Reading a nanobody interface on a CdiI immunity protein

The surface this nanobody covers combines a helical face with a neighbouring strand and loop, mixing acidic side chains with nonpolar ones. It belongs to a CdiI immunity protein domain-containing protein from Enterobacterales, and the sequence shown may be just one domain.

Target sequence: MFIVYLWDKVVGESITALEDFPGNESFLIRDDRCRYPLLSELSNCDMEIFSDEQLGELREEISNLMRYELSGQDVQDYLLSVIALIDQADSDSKSILFSPF

Starting nanobody: QVQLQESGGGLVQAGGSLRLSCAKSGRFLRFNVMGWFRQAPGKEREFVAAINLNSDRTNYADSVKGRFTILRDKGMNTAYLQMNSLEPEDTAVYYCAANLSGSFRPEFFAFWGQGTQVTVSS

Here is the predicted structure of the unmutated complex.
């Protein structure tokens, strides 16, 4: 399970995290590097941090998951919250951290 | 969409009481602060009260101290504003607001409800 954080990379601390969504690795990890260059970096072995101009790209990738790949209200609601977290990170010049730990 | 939903507004006579409620309608965001702002016609929106959901620390505008109390329901992600000894000057649209940062500073509130009207008649 990934925990998704609003992350302050300057201090090295989390600001908040999304509530748990067990099994989210099954839809967050993508194999298609052409369509999902950022989400394809996710693995069950490492944390990934996205910042700055990557946040707009990440937002678009999450939107494409919702639009083209996935259905189900629970998953849609979760991905909307991921987008809200990305928007807050962009507004506050913070980061998004995905942690499998 | 993540939304905040206000309820409990209405018409009350001066000296009366109302309780406003604000519920989180989004499912997965963890707010660190919930609070209340108000806007009277022709005036700027002003801070009323807020509570830190982790520490239960509160902050109040001077104009409402001793009359208004902010409360929260730990199990429901719900904040309440108990408004006592209401005055005509308290007439405004009341907005629930929240933030992820944990600050009480007004500029950090990024999530907003639609507002509920409170009218205090003399």
């Amino acid at each position: 399970m990934f925990i998704v954080y609003l992350w302050d990379k300057v201090v090295g601390e989390s600001i908040t995290a999304l509530e748990d969504f067990p099994g989210n690795e099954s839809f967050l990890i993508r194999d298609d590097r052409c369509r999902y260059p950022l989400l394809s970096e996710l693995s069950n072995c490492d944390m990934e941090i996205f910042s700055d101009e990557q946040l707009g790209e990440l937002r678009e990738e999450i939107s494409n998951l919702m639009r083209y790949e996935l259905s189900g209200q629970d998953v849609q609601d979760y991905l909307l919250s991921v987008i809200a977290l990305i928007d807050q990170a962009d507004s506050d010049s913070k980061s998004i951290l995905f942690s499998p730990f | 969409q993540v939304q905040l939903q206000e309820s409990g507004g209405g018409l009350v006579q001066a000296g009366g009481s109302l309780r406003l409620s604000c519920a989180k309608s989004g499912r997965f965001l963890r707010f660190n602060v919930m609070g209340w702002f108000r806007q009277a016609p022709g005036k700027e929106r002003e801070f009323v009260a807020a509570i830190n959901l982790n520490s239960d620390r509160t902050n109040y505008a001077d104009s409402v101290k001793g009359r208004f109390t902010i409360l929260r329901d730990k199990g429901m992600n719900t904040a309440y504003l108990q408004m006592n000894s209401l005055e005509p000057e308290d007439t405004a649209v009341y907005y629930c607001a929240a933030n992820l940062s944990g600050s009480f500073r007004p500029e950090f509130f990024a999530f907003w409800g639609q507002g509920t009207q409170v009218t205090v008649s003399s």

All structures and effects on binding here are a prediction model's presumably reasonable guesses, not measurements. Residues are numbered sequentially along each chain, without an antibody scheme.

At the start, the binder's CDR1 loop makes most of the contacts. Its R27 forms salt bridges with target D74 and D77. Binder F28 rests against target E19, F21, D77 and Y78, and pairs its backbone with that of E19. Binder L29 lies on target S81 and A84, while binder R30 and N32 reach the target's strand at T16 and I15 respectively. From CDR3, L100 meets target L6, T16 and Q88.

Every swap is in the binder, and each variant is compared with the baseline, the best design so far.

1. Q: What happens with F28Y and N32E? A: The variant scores far below the baseline. No reliable pose is predicted, so the fate of F28's packing around target F21 and Y78, and of N32's hydrogen bond to target I15, is unknown. One swap adds a hydroxyl and the other a negative charge, but their effects cannot be separated.

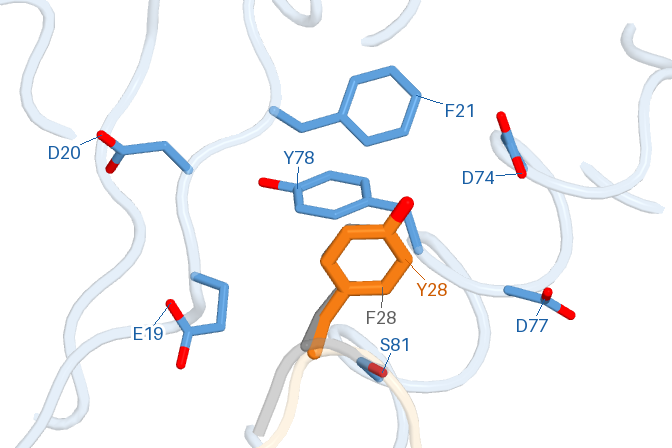
F28Y near target E19, F21, D77 and Y78, with the old side chain gray, the new one orange and target residues blue. Each close-up shows one of several predicted models, with close polar atoms joined by dashes; only those that persist from model to model count as bonds in the text.

2. Q: How do R27Y and F111D fare? A: They score far below the baseline, without a dependable pose. Tyrosine cannot reproduce arginine's salt bridges to target D74 and D77, a plausible cost. Binder F111 only grazes target Q88 beforehand, though replacing its ring with an acid could also disturb CDR3.

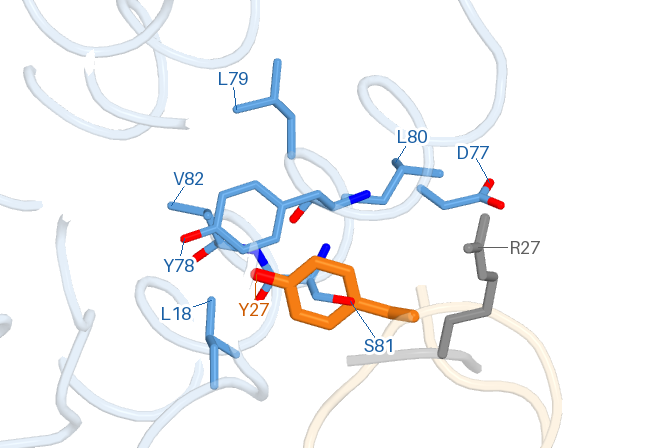
R27Y, overlaid on the earlier pose, near target D77, Y78, L80 and S81.

3. Q: What about two histidines, R27H and F28H? A: This pair lands far below the baseline, and its placement is uncertain. Histidine is mostly uncharged at neutral pH, so it probably suits target D74 and D77 less than arginine does. It is also smaller and more polar than the phenylalanine that lies against target F21 and Y78.

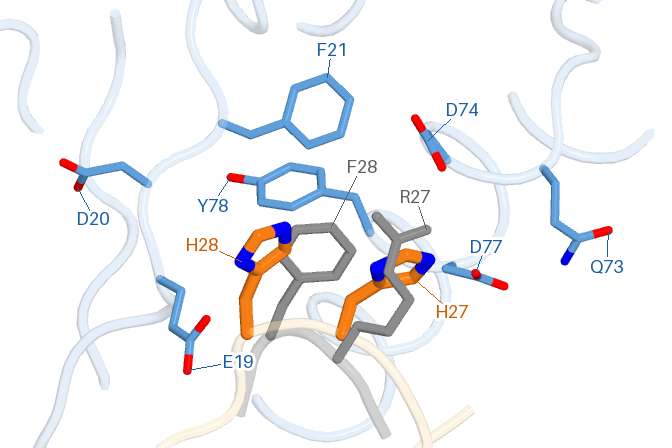
R27H and F28H, overlaid on the earlier pose, near target F21, D74, D77 and Y78.

4. Q: Where do N32S and R105K leave the design? A: It scores below the baseline. The shorter serine gives up asparagine's hydrogen bond to the backbone of target I15 and only brushes the strand. Binder L100 shifts from target L6 and T16 to L85. Neither residue at binder position 105 makes a steady contact here.

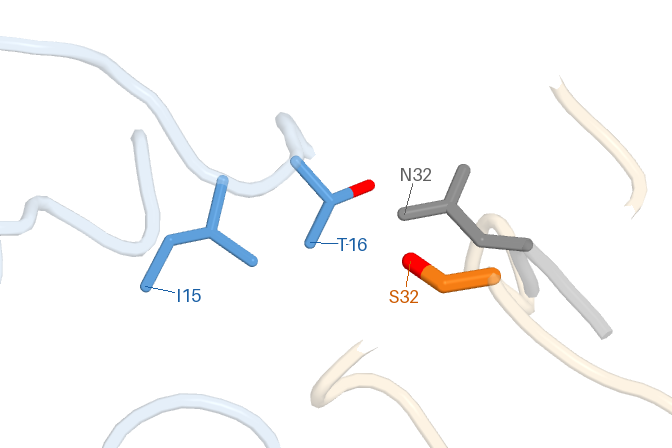
N32S beside target I15 and T16.

5. Q: What follows from R27T with L100R? A: The result is far below the baseline, with no trustworthy pose. Threonine removes the positive charge facing target D74 and D77, while arginine brings a charge to the partly nonpolar spot around target L6 and T16. Either could be responsible.

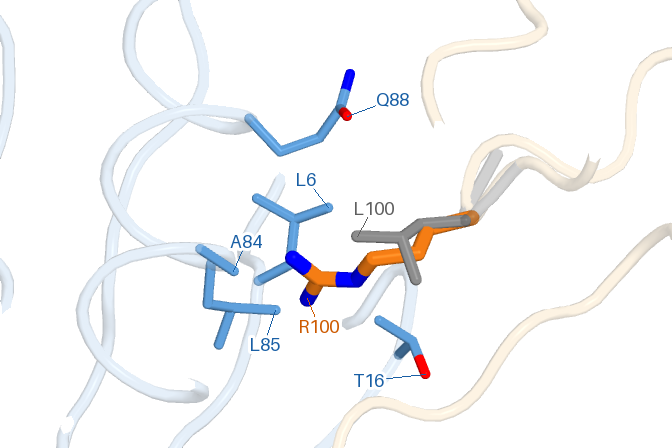
L100R, overlaid on the earlier pose, near target L6, T16, L85 and Q88.

6. Q: How does N32E do alongside F108S? A: The variant scores above the baseline, and both swaps carry forward. Where F108 has no steady contact, S108 hydrogen-bonds to target D92 and makes a backbone hydrogen bond with Q88. Binder L100 leaves target L6 and T16, gaining packing on L85 and a backbone hydrogen bond with Q88. Binder E32 loses the bond to target I15. A small polar residue may let CDR3 settle against the helix, although neither swap is tested alone.

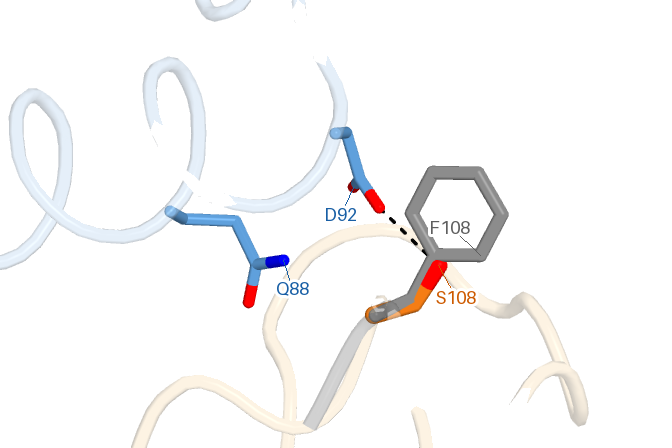
F108S near target Q88 and D92, with the old binder overlaid on the new pose.

7. Q: What do F28Y and S101V bring? A: Together they score far below the baseline. Y28 keeps phenylalanine's contacts, but valine has no hydroxyl to maintain S101's hydrogen bond to target D92, and the packing on target Q88 goes too. Binder L100 and S108 also lose their backbone hydrogen bonds with that glutamine, which suggests a disturbed CDR3.

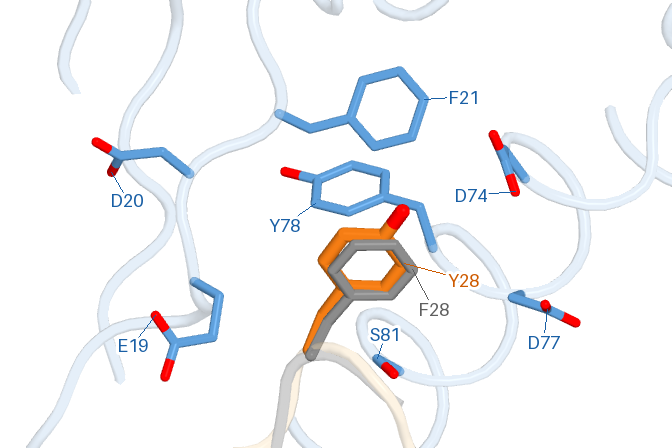
F28Y among target E19, F21, D77 and Y78.

8. Q: And if F28Y comes with R30I? A: The design falls far below the baseline. Isoleucine still touches target E19 but lacks arginine's complementary charge. Y28 keeps its backbone bond with E19 while no longer packing against it. Binder Q1, R27 and A110 lose packing on target L80, D77 and Q88 respectively, and a new hydrogen bond from binder E32 to target T16 apparently does not compensate.

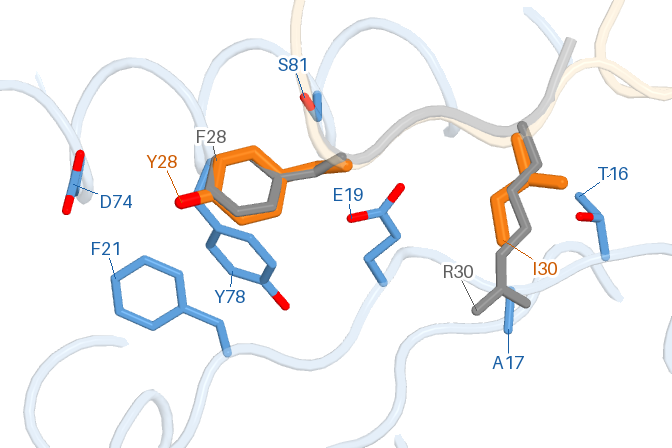
F28Y and R30I near target T16, E19, F21 and Y78.

9. Q: What is the effect of S55D and A110L? A: They score above the baseline and become part of it. Alanine reaches only target Q88, whereas leucine spreads across D87, Q88 and S91, plausibly covering the carbon portions of these polar side chains. Binder E32 gains a hydrogen bond to target T16, and binder E107 a backbone one with target S91. Position 55 in CDR2 has no steady contact before or after, so leucine is the likelier contributor, though that is unproven.

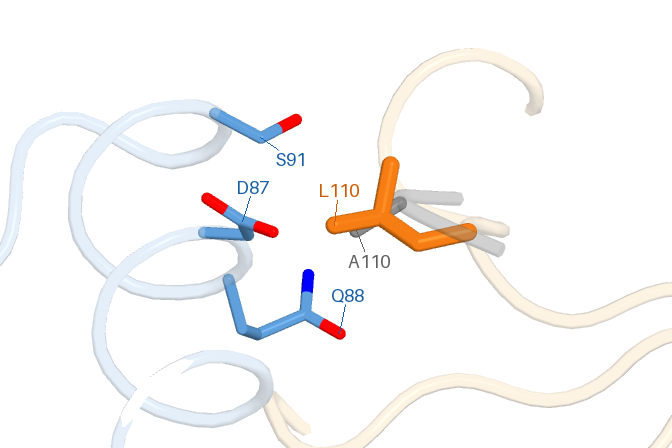
A110L beside target D87, Q88 and S91.

10. Q: How does the design respond to L29Y and L100Y? A: It scores far below the baseline and has no reliable pose. The leucines lie close against the target helix, L29 on its S81 and A84, and L100 on its A84, L85 and Q88. Tyrosine's larger, rigid ring may fit poorly at either site.

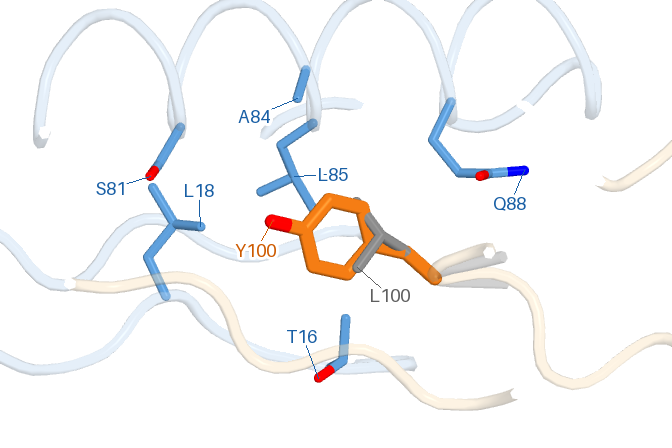
L100Y near target A84, L85 and Q88.

11. Q: What do F28Y and R30I do now that the binder carries D55 and L110? A: The pair scores below the baseline. Again Y28 stops packing against target E19, and binder R27 against target D77. Position 30 also loses its backbone hydrogen bond with target T16. R27 gains one with target S81, so CDR1 seems to shift into a less favorable fit.

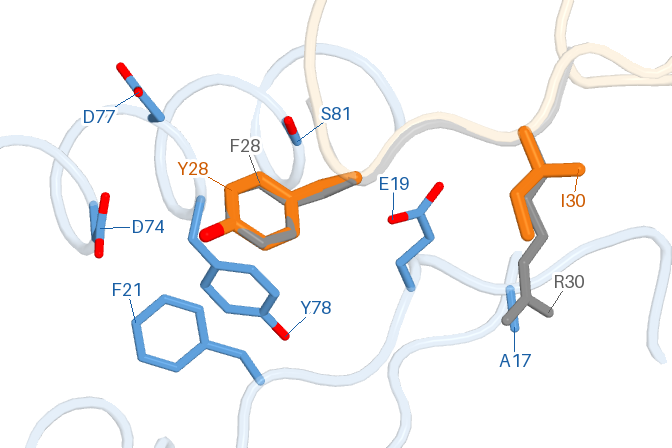
F28Y and R30I near target A17, E19, F21 and D77.

12. Q: Where does L29V with F111K land? A: Far below the baseline, with no dependable placement on the target. Both original residues touch target A84, a small nonpolar side chain. Valine has less reach than leucine, and lysine puts a charge in place of an aromatic ring, so either may spoil the cover over this patch.

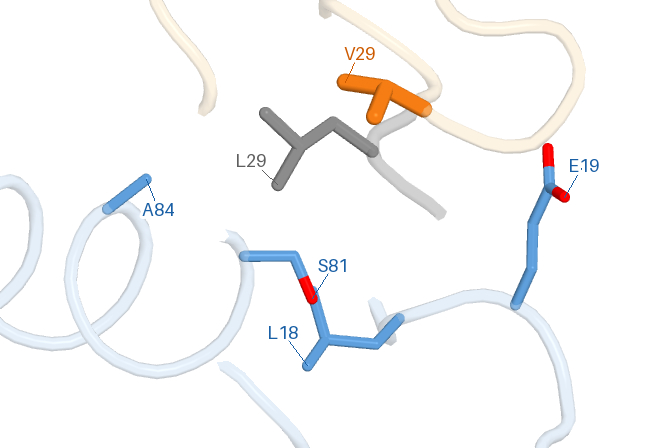
L29V, overlaid on the earlier pose, near target L18, S81 and A84.

13. Q: What comes of R30I and E107S? A: The variant scores about level with the baseline, which stays in place. S107 retains the backbone hydrogen bond with target S91, which apparently does not need glutamate. I30 keeps touching target E19 but loses the bond with T16, while binder R27 and F28 trade some contacts for others at target S81. The swaps may each be tolerated here, or their effects may cancel.

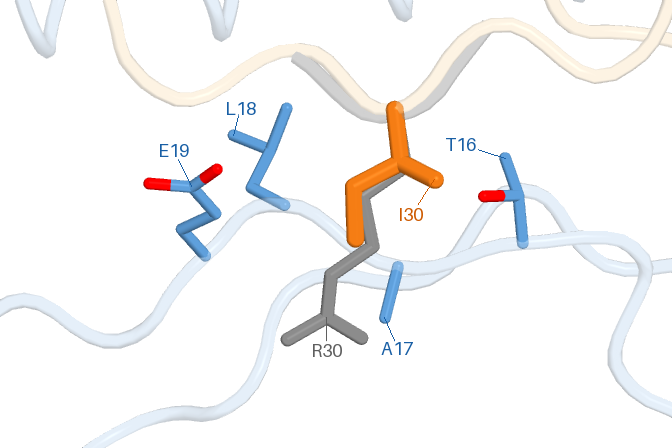
R30I beside target T16, A17, L18 and E19.

14. Q: How about E107S paired with F28Y? A: This combination comes in below the baseline. Y28 keeps its contacts with target E19, F21, D77 and Y78, and S107 keeps its bond with target S91, so the contacts do not explain the drop. Comparison with variant 13 hints that tyrosine carries a cost in this particular background.

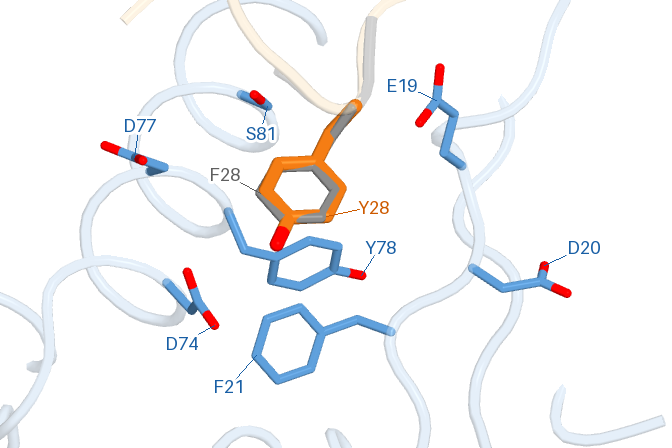
F28Y with target E19, F21, D77 and Y78 around it.

15. Q: What happens when R30I joins L110R? A: The design scores far below the baseline. R110 still meets target D87, Q88 and S91, and I30 preserves the contacts with target T16 and E19. Binder R27, however, loses its salt bridge to target D77. Since R30I is tolerated in variant 13, suspicion falls on L110R: even beside an acid, a long charged side chain may suit this spot less than leucine.

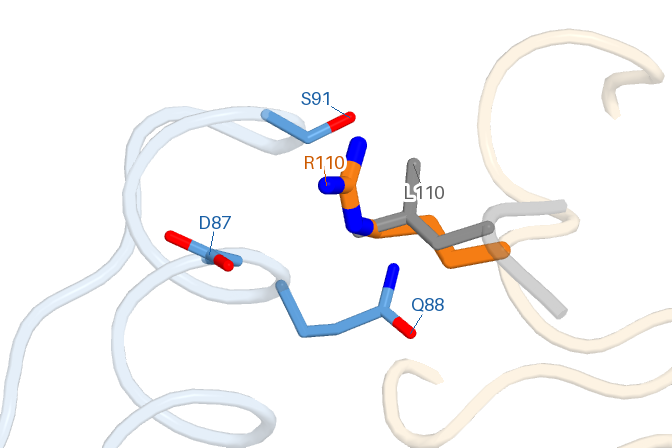
L110R beside target D87, Q88 and S91.

16. Q: How does F28Y fare with V33A? A: The variant scores above the baseline, and both swaps are kept. Y28 has the same partners as phenylalanine, target E19, F21, D77 and Y78, while neither valine nor alanine at position 33 touches the target steadily. The contacts offer no explanation. Given tyrosine's earlier results, the smaller alanine may alter how CDR1 sits and accommodates it, or may help independently.

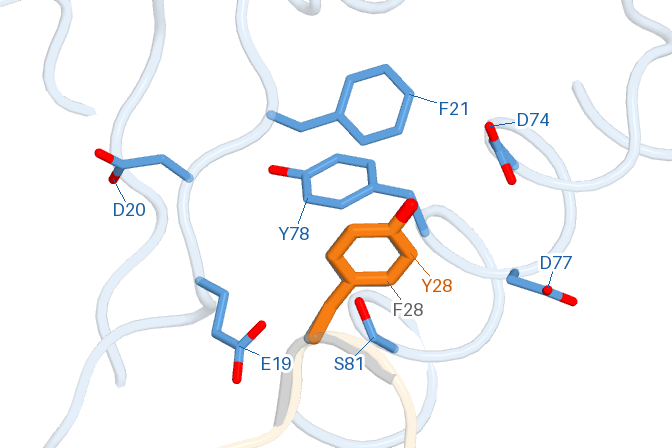
F28Y near target E19, F21, D77 and Y78.

17. Q: What do L29A and L100M do? A: They put the design below the baseline. Methionine preserves leucine's contacts with target A84, L85 and Q88. Alanine, by contrast, gives up the packing on target S81 and A84 and only skims the surface, and binder R27 loses its salt bridge to target D77. Position 29 probably needs enough bulk to brace CDR1 against the helix.

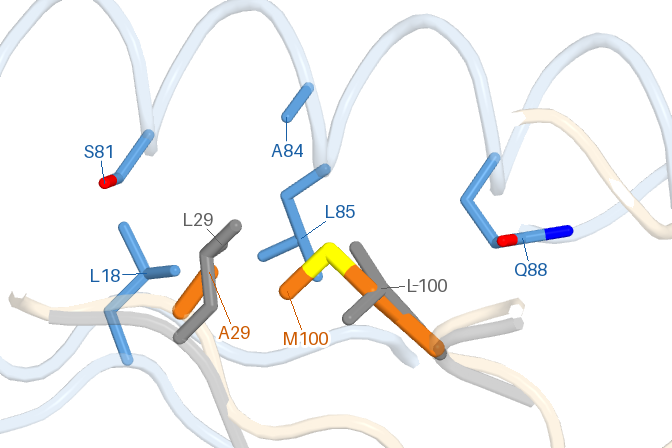
L29A and L100M near target S81, A84, L85 and Q88.

18. Q: What is the result of L100Y with R105K? A: It scores far below the baseline. Tyrosine holds on to target A84 and Q88 but loses L85, and binder L29 moves from target S81 and A84 to L18 and L85, possibly crowded by the ring. In the baseline, R105 now forms a salt bridge with target D92, which lysine does not maintain despite its matching charge. Both changes could matter.

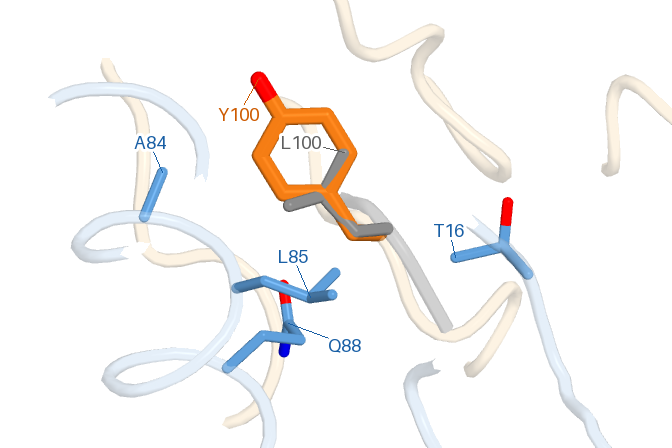
L100Y near target T16, A84, L85 and Q88.

19. Q: How do S101L and L110K turn out? A: The variant falls far below the baseline. L101 touches target I15, Q88, D92 and K94 but gives up serine's hydrogen bond to D92. K110 exchanges leucine's packing along the helix for a hydrogen bond to target S91, and binder R27 loses its salt bridge to target D77. Wider contact at position 101 seems a poor trade for these interactions.

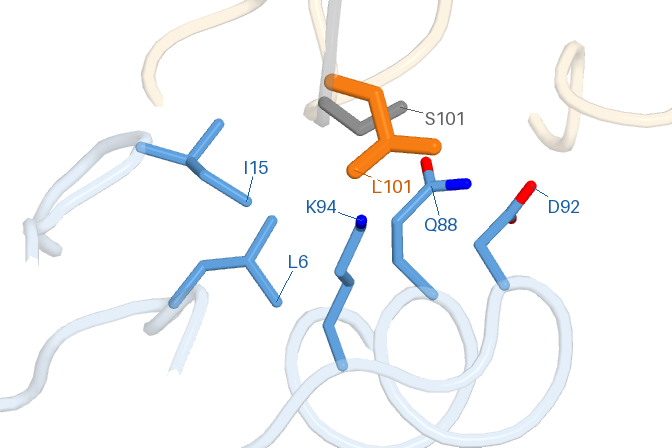
S101L near target I15, Q88, D92 and K94.

The best design is variant 16, which carries F28Y, N32E, V33A, S55D, F108S and A110L. It scores far above the starting nanobody, and its interface is predicted with confidence.

Final nanobody: QVQLQESGGGLVQAGGSLRLSCAKSGRYLRFEAMGWFRQAPGKEREFVAAINLNDDRTNYADSVKGRFTILRDKGMNTAYLQMNSLEPEDTAVYYCAANLSGSFRPESFLFWGQGTQVTVSS

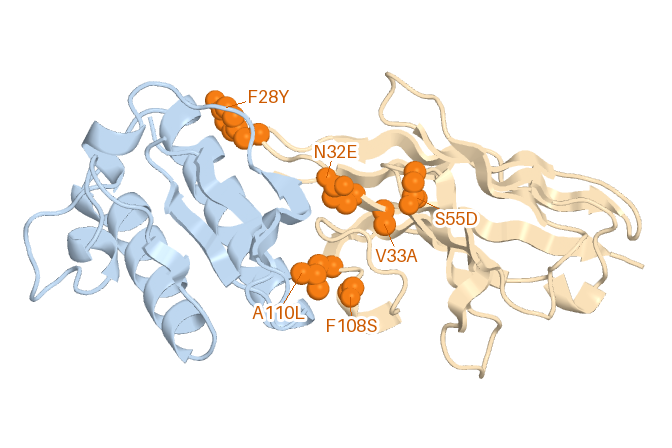
The whole final complex, with the target pale blue, the binder pale orange and side chains that differ from the start as orange spheres.

The predictions favor a binder that holds the target's helical face with both CDR1 and CDR3. In CDR1, that means arginine at 27 facing target D74 and D77, an aromatic ring at 28 against target F21 and Y78, and leucine at 29 over target S81 and A84. Phenylalanine serves at 28, while tyrosine comes out ahead only together with A33. Binder E32 adds a hydrogen bond to target T16.

In CDR3, the predictions favor leucine at 100 on target A84, L85 and Q88, leucine at 110 along target D87, Q88 and S91, and phenylalanine at 111 over target A84. Serines at 101 and 108 and arginine at 105 give target D92 polar partners. Binder positions 30 and 107 look more tolerant, depending on the accompanying swap.

Because the swaps all come in pairs, advice on any single position is an inference. With that limit, the predictions argue against removing the binder's charge at 27, shrinking or enlarging its leucine at 29, placing tyrosine or arginine at 100, making 101 nonpolar, or putting a charge at 110 or 111.